The target is an ester cyclase from Actinomycetota.

Target sequence: MDMTAQIAPGTSPAARKARIAQLFEQVITHNELHLADEIFAPDFHWPQFDLHGPDGVRTWVRDFRAAFPDVVDSVQEQVCEGDVVITRVRVIGTQLGDFRGLPPSGRRADFTAVGIDRFRGEQVVERTALFDFVDVMRQLGHRDFTDPAQVG

Starting minibinder sequence: MTAKELLKKVLEEMLERFAEIPIKRKKIHNELVEYLKSSGAEASLTEEGILKVKLMGVEIEVKLKQ

Co-folded model of the target and the binder:
């Protein structure tokens, strides 16, 4: 597939799902940061991190890839309902940098994340993401995770 | 599959992993609520053990194991 040809424009459920798959499998997995300008609106907001616009997304992706330079995000399931796309993603990577304030463990993680993305027209205007932080911290050997206060 | 069903499925899977860890269940449930809130959700836990979540217009309820 010629991924540089990108997704045909559109607001159909299929077109919106394809844009989000592109975020995970191209922008994050292959560091194709330029695609953020196509996927995210100029007034995009990611409340979890108070990041804005396509530049905010690029910042997040750079930070995530600094923690997991070999990350692979693989889309498992997607639902588009109205202007919202929900995507379940399998994330695999080796923690070689700081992640959530925790020092590099050198360990491999293989976990599930979910992205929730709201569209306006052809572009995303709001995003949040969830991942199983308990399971990830356990896999990374971030210690005695029997006390969640140690994570945060 | 609906947006509610997918989100509920993911949250239930997360909660099953909590059940495998020998830590105080009430503390973990509170931390999950706070994590969901920090992620932009409206989230609460009822006395009956029902986790109520509203995130980006999607509303779900998950019964937590006692």
């Amino acid at each position: 597939m010629d991924m540089t040809a990108q997704i045909a424009p559109g607001t159909s459920p299929a077109a919106r799902k394809a844009r989000i798959a592109q975020l995970f499998e191209q922008v994050i997995t292959h560091n194709e940061l330029h695609l953020a300008d196509e996927i995210f609106a100029p007034d995009f907001h990611w409340p979890q991190f108070d990041l804005h616009g396509p530049d905010g997304v690029r910042t997040w992706v750079r930070d995530f890839r600094a923690a997991f330079p070999d990350v692979v995000d693989s889309v498992q399931e997607q639902v588009c309902e109205g202007d919202v796309v929900i995507t379940r993603v399998r994330v695999i990577g080796t923690q070689l940098g700081d992640f959530r304030g925790l020092p590099p463990s050198g360990r491999r993680a293989d976990f599930t994340a979910v992205g929730i993305d709201r569209f306006r027209g052809e572009q995303v205007v709001e995003r949040t993401a969830l991942f199983d932080f308990v399971d990830v911290m356990r896999q990374l050997g971030h210690r005695d995770f029997t006390d969640p206060a140690q994570v945060g | 599959m609906t947006a509610k069903e997918l989100l509920k499925k993911v949250l239930e899977e997360m909660l099953e992993r909590f059940a495998e860890i020998p830590i105080k269940r009430k503390k973990i449930h509170n931390e999950l609520v706070e994590y969901l809130k920090s992620s932009g959700a409206e989230a609460s836990l009822t006395e009956e053990g029902i986790l109520k979540v509203k995130l980006m217009g999607v509303e779900i309820e998950v019964k937590l194991k006692q």

All structures here are predicted, and each edit's effect is inferred from how a model rates the interface, not measured.

The first design makes L11E in the binder's first helix, where leucine grazes target L130. It scores far below the starting sequence, our initial baseline. The model cannot place the binder confidently, perhaps because a charge is costly in these nonpolar surroundings.

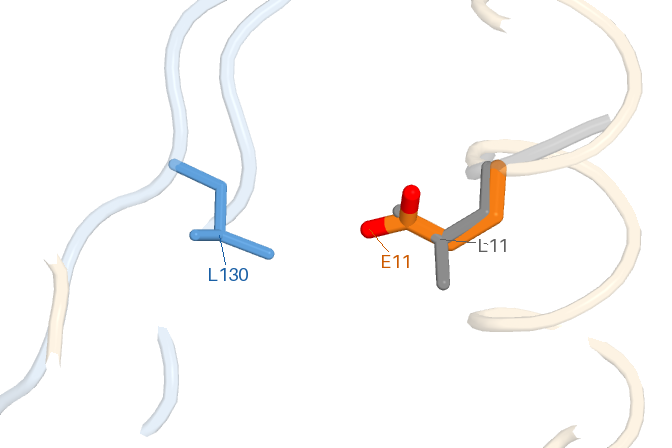
L11E beside target L130, with the old side chain in gray, the new one in orange and target residues in blue. In every panel, a dashed line is a polar contact in that particular model; only those that persist from model to model count as bonds in the text.

L7R/I23H changes a first-helix leucine that brushes target L130 and a loop isoleucine that lightly touches target F145 and T146. The design ranks lower, with no reliable placement. Both edits trade a greasy side chain for a polar one, and either could be responsible.

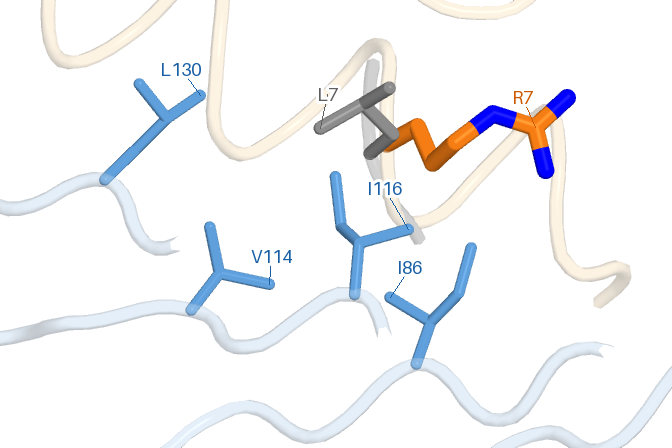
L7R near target I86, V114, I116 and L130.

M56N replaces a loop methionine that lies against target I116, D117, R118 and E126 through T128, with a backbone hydrogen bond to R118. By the model, this design is less likely to bind. Its pose is uncertain, but asparagine is probably too short and polar to cover that surface.

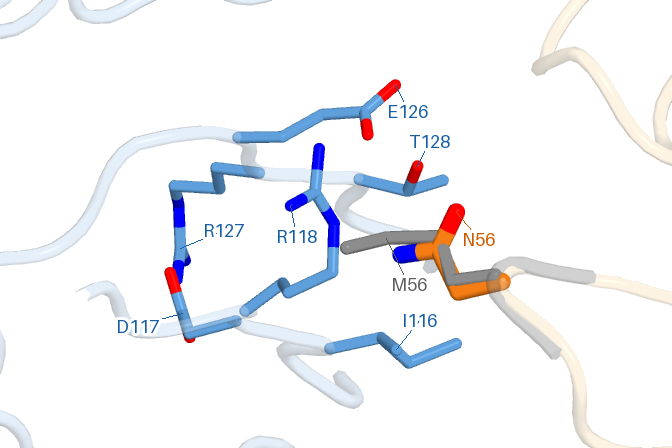
M56N with target I116 through R118 and E126 through T128.

L6R/Y35T edits both helices. Binder L6 rests on target E77, V79, I86 and R88, while Y35 meets target L130 and F133 and hydrogen-bonds to the F131 backbone. The pair scores below the baseline and yields no trustworthy pose. Losing either the leucine's packing or the tyrosine's reach could explain it.

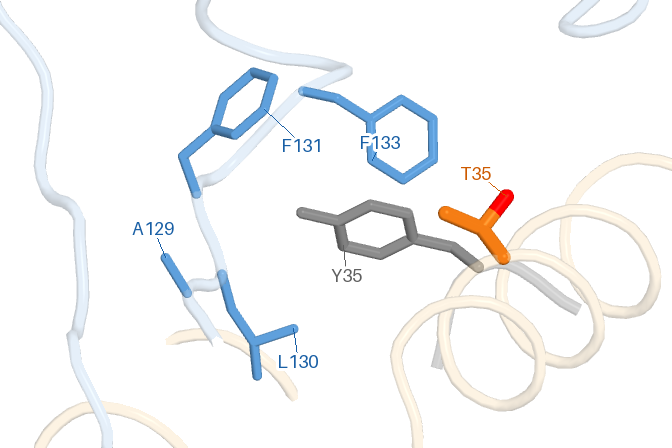
Y35T, laid onto the earlier design's pose, near target L130, F131 and F133.

A3K/Y35D replaces the same tyrosine, along with a first-helix alanine tucked against target E81 and I86. It ranks lower, and the model finds no convincing arrangement. Lysine may crowd the alanine's spot, and aspartate lacks the aromatic ring, but their effects cannot be separated.

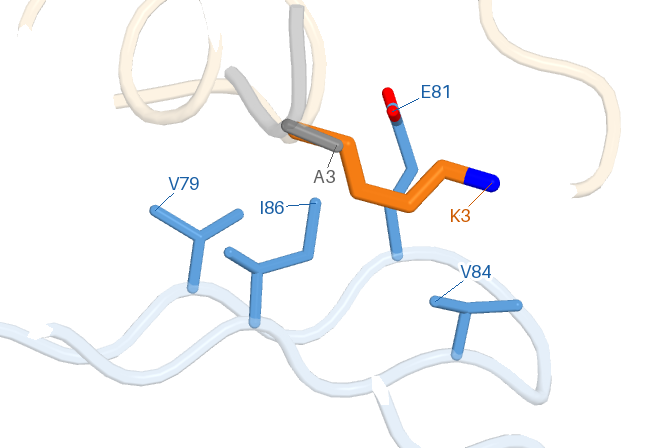
A3K near target V79, E81, V84 and I86.

S39I changes a second-helix serine that hydrogen-bonds to target Q48 and, through its backbone, to T128. The design ranks higher and becomes the baseline. Isoleucine gives up the hydrogen bond to Q48 but still touches it, keeps the backbone bond and reaches target L130. That extra nonpolar contact plausibly pays for the lost bond.

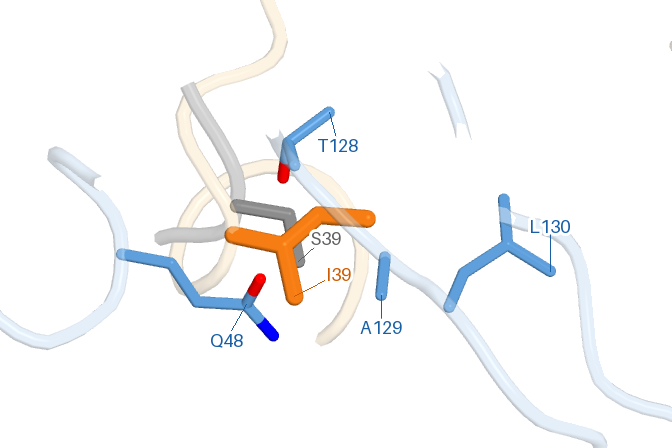
S39I with target Q48, T128 and L130.

L6I/P22F alters the leucine on target E77, V79, I86 and R88, plus a loop proline with no consistent contact. It scores below the baseline. Binder I6 keeps only E77 and V79, and F22 merely skims target D144. Isoleucine branches closer to the backbone and may fit this patch less well, though removing proline could also unsettle the loop.

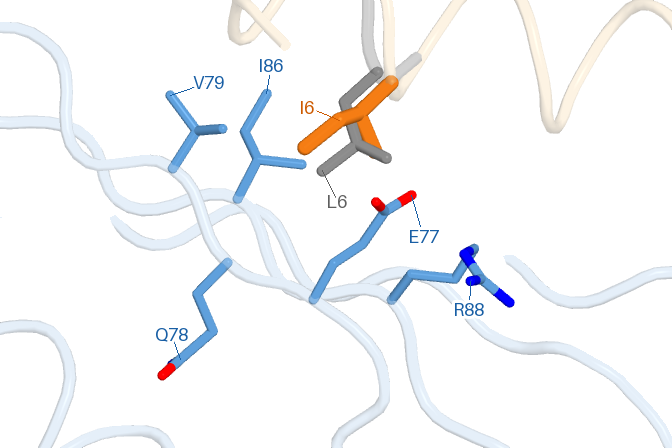
L6I near target E77, V79, I86 and R88.

I39K puts lysine where the binder's isoleucine meets target Q48 and L130. The model rates it far less likely to bind and cannot settle on a pose. Since both serine and isoleucine are accommodated here, the likely problem is lysine's charge or length.

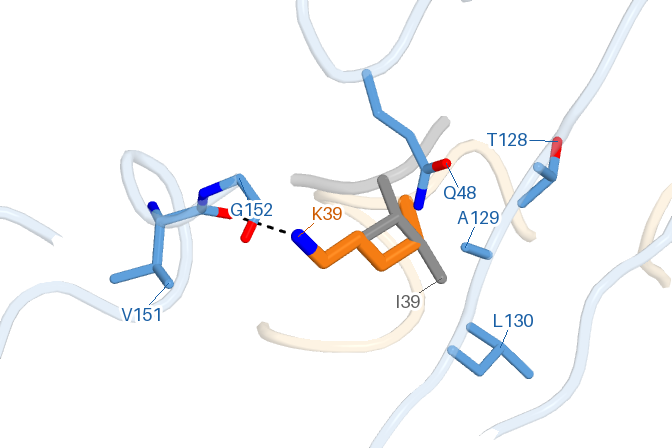
I39K near target Q48, T128 and L130.

L11M/R25N changes a first-helix leucine and a loop arginine, neither in steady contact with the target in this baseline. The design ranks far higher, and both edits carry forward. Binder M11 just reaches target L130, while N25 has no regular partner. Elsewhere, binder I28 gains target D144 and F145, and binder R17 gains target V134 but loses a salt bridge to D135. The benefit may come from subtly reseating the binder, and neither edit can take sole credit.

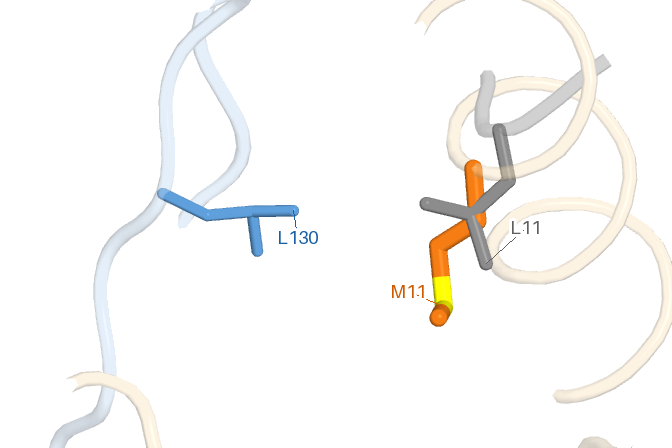
L11M beside target L130.

M14D replaces a first-helix methionine lying across target L130, F131 and D132. It scores far below the new baseline. Of those partners, the aspartate keeps only D132, another acid. Lost packing and charge repulsion probably compound each other.

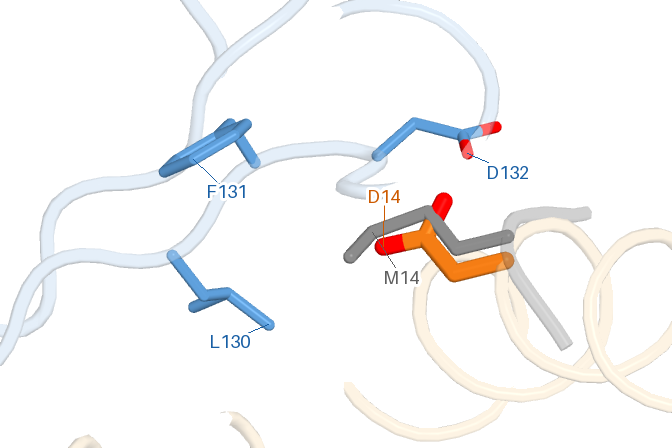
M14D with target L130, F131 and D132.

M11W enlarges the binder residue that grazes target L130. This design ranks far lower. Tryptophan presses more fully against L130, but binder L32 loses target V134 and F145. The rigid ring may displace the second helix, so a closer contact in one place costs others nearby.

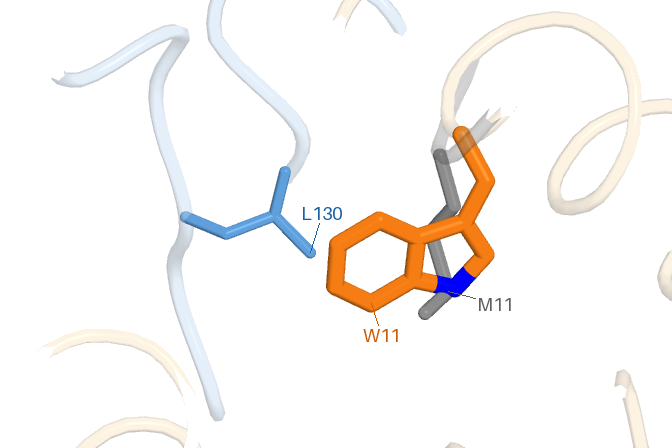
M11W beside target L130.

V10D/N25R/L32V changes a first-helix valine on target R88 and V114, the unengaged loop asparagine, and a second-helix leucine on target F133, V134 and F145. By the model, binding is far less likely. New salt bridges do form, from binder D10 to target R88 and from binder R25 to target D144, but V32 retains only F133. The bridges apparently cannot offset the other changes, such as thinner packing and a charge against target V114.

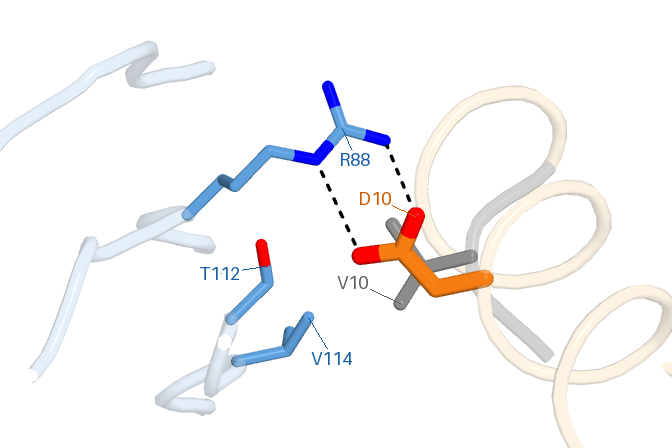
V10D near target R88, T112 and V114.

F18A/K37L/I39S trims a first-helix phenylalanine on target F133 and V134, replaces a second-helix lysine with no steady contact, and returns the isoleucine on target Q48 and L130 to serine. The design scores above the baseline and takes its place. Binder A18 still touches V134, S39 regains its hydrogen bond to Q48, and L37 stays off the interface. Binder M1, L6 and L7 pick up target V79, Q78 and V114, respectively. Removing the ring may let the first helix settle differently, but no edit is isolated, and serine ranked below isoleucine when compared alone.

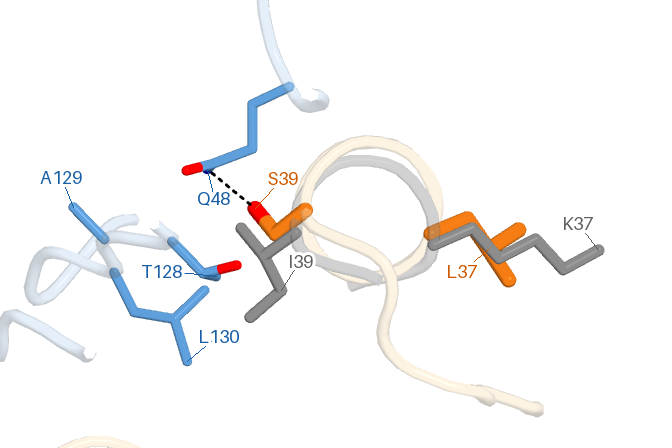
I39S and K37L, shown with target Q48, T128 and L130.

A18S/E31I changes the alanine on target V134 and a second-helix glutamate that touches target F133 close to the acidic D144. It ranks lower. Both new residues keep the packing partners, but binder I21 and I23 lose target F145. Removing a like-charge pairing is not enough here, perhaps because the loop loosens.

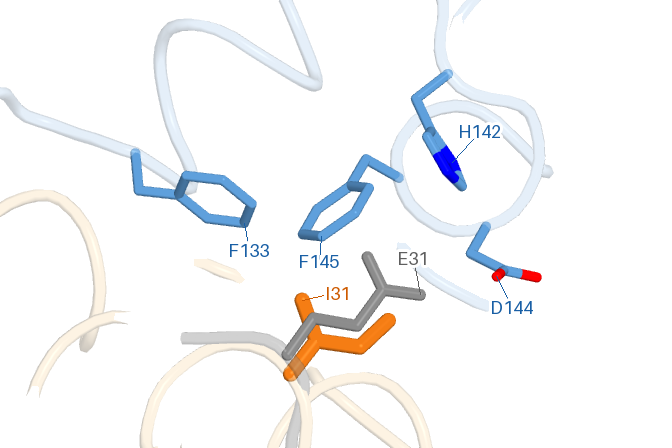
E31I near target F133, D144 and F145.

L55E replaces a leucine on the binder's second strand that rests against target L130. The design scores below the baseline. Glutamate contacts target I116 instead, and a carboxylate is probably a poor match for either hydrophobic side chain.

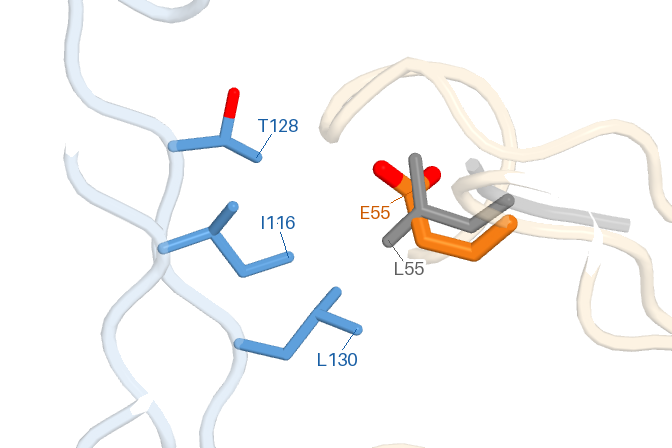
L55E with target I116, T128 and L130.

I28Q/E31D edits the second helix, where I28 nestles against target M137, H142 and F145, and E31 lies on target F133. The model finds it less likely to bind. Binder D31 keeps F133, while Q28 holds F145 but trades M137 and H142 for D144. Binder K24 also loses its backbone hydrogen bond to target D144. Weaker nonpolar packing is a plausible cause, though the shorter acid may contribute.

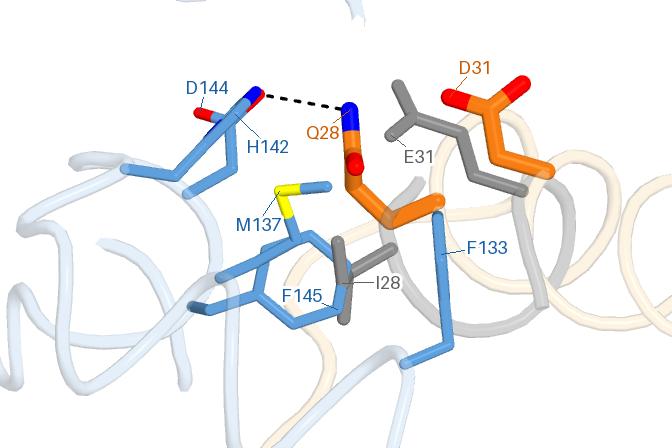
I28Q and E31D near target F133, M137, H142, D144 and F145.

K24D/E31I pairs isoleucine at the position facing target F133 with an edit to a loop lysine, which runs along target D144, F145 and T146 and bonds backbone to backbone with D144. The design ranks far lower. Binder I31 keeps F133, but D24 has no lasting contact, and binder I21 loses target D135, R138 and F145. E31I also appears in the milder loss with A18S, which suggests that repulsion between D24 and target D144 pushes the loop away.

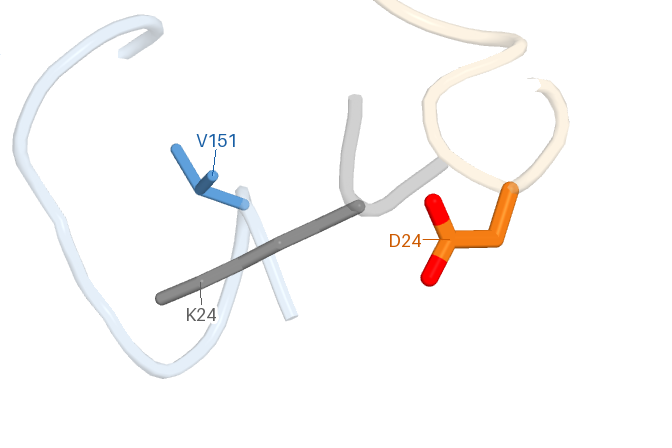
K24D, with the old binder laid onto the new pose, near target V151.

The best design overall is the one produced by F18A/K37L/I39S. It ranks far higher than the start, has a confidently predicted interface and carries the net edits L11M/F18A/R25N/K37L.

Final sequence: MTAKELLKKVMEEMLERAAEIPIKNKKIHNELVEYLLSSGAEASLTEEGILKVKLMGVEIEVKLKQ

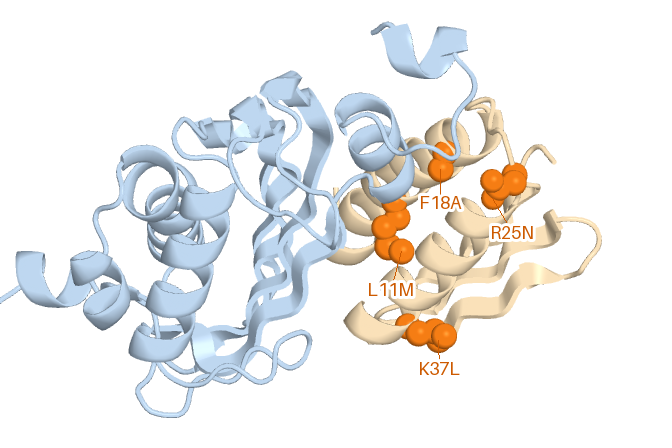
The final complex, with the target in pale blue, the binder in pale orange and the side chains of L11M/F18A/R25N/K37L as orange spheres.

For this target, the predictions favor a broad nonpolar face with carefully sized side chains. Binder L6, L7 and V10 cover the target's strands around V79, I86 and V114, while binder M11, M14, L55 and M56 meet target I116 and L130 through D132. On the second helix, I28, L32 and the aromatic Y35 cover target F133, V134, M137 and F145. Several of these preferences rest only on combined edits. Binder position 11 favors flexible methionine over tryptophan, position 18 can be as small as alanine, and position 39 accepts serine or isoleucine.

Polar contacts complete the modelled interface: binder K9, E13 and R17 pair with target E77, R88 and D132, and binder K24 holds the loop along the backbone of target D144. The predictions disfavor acids at binder positions 11, 14, 55 and probably 24, lysine at 39 and asparagine at 56. They also caution against giving up hydrophobic packing in exchange for new salt bridges.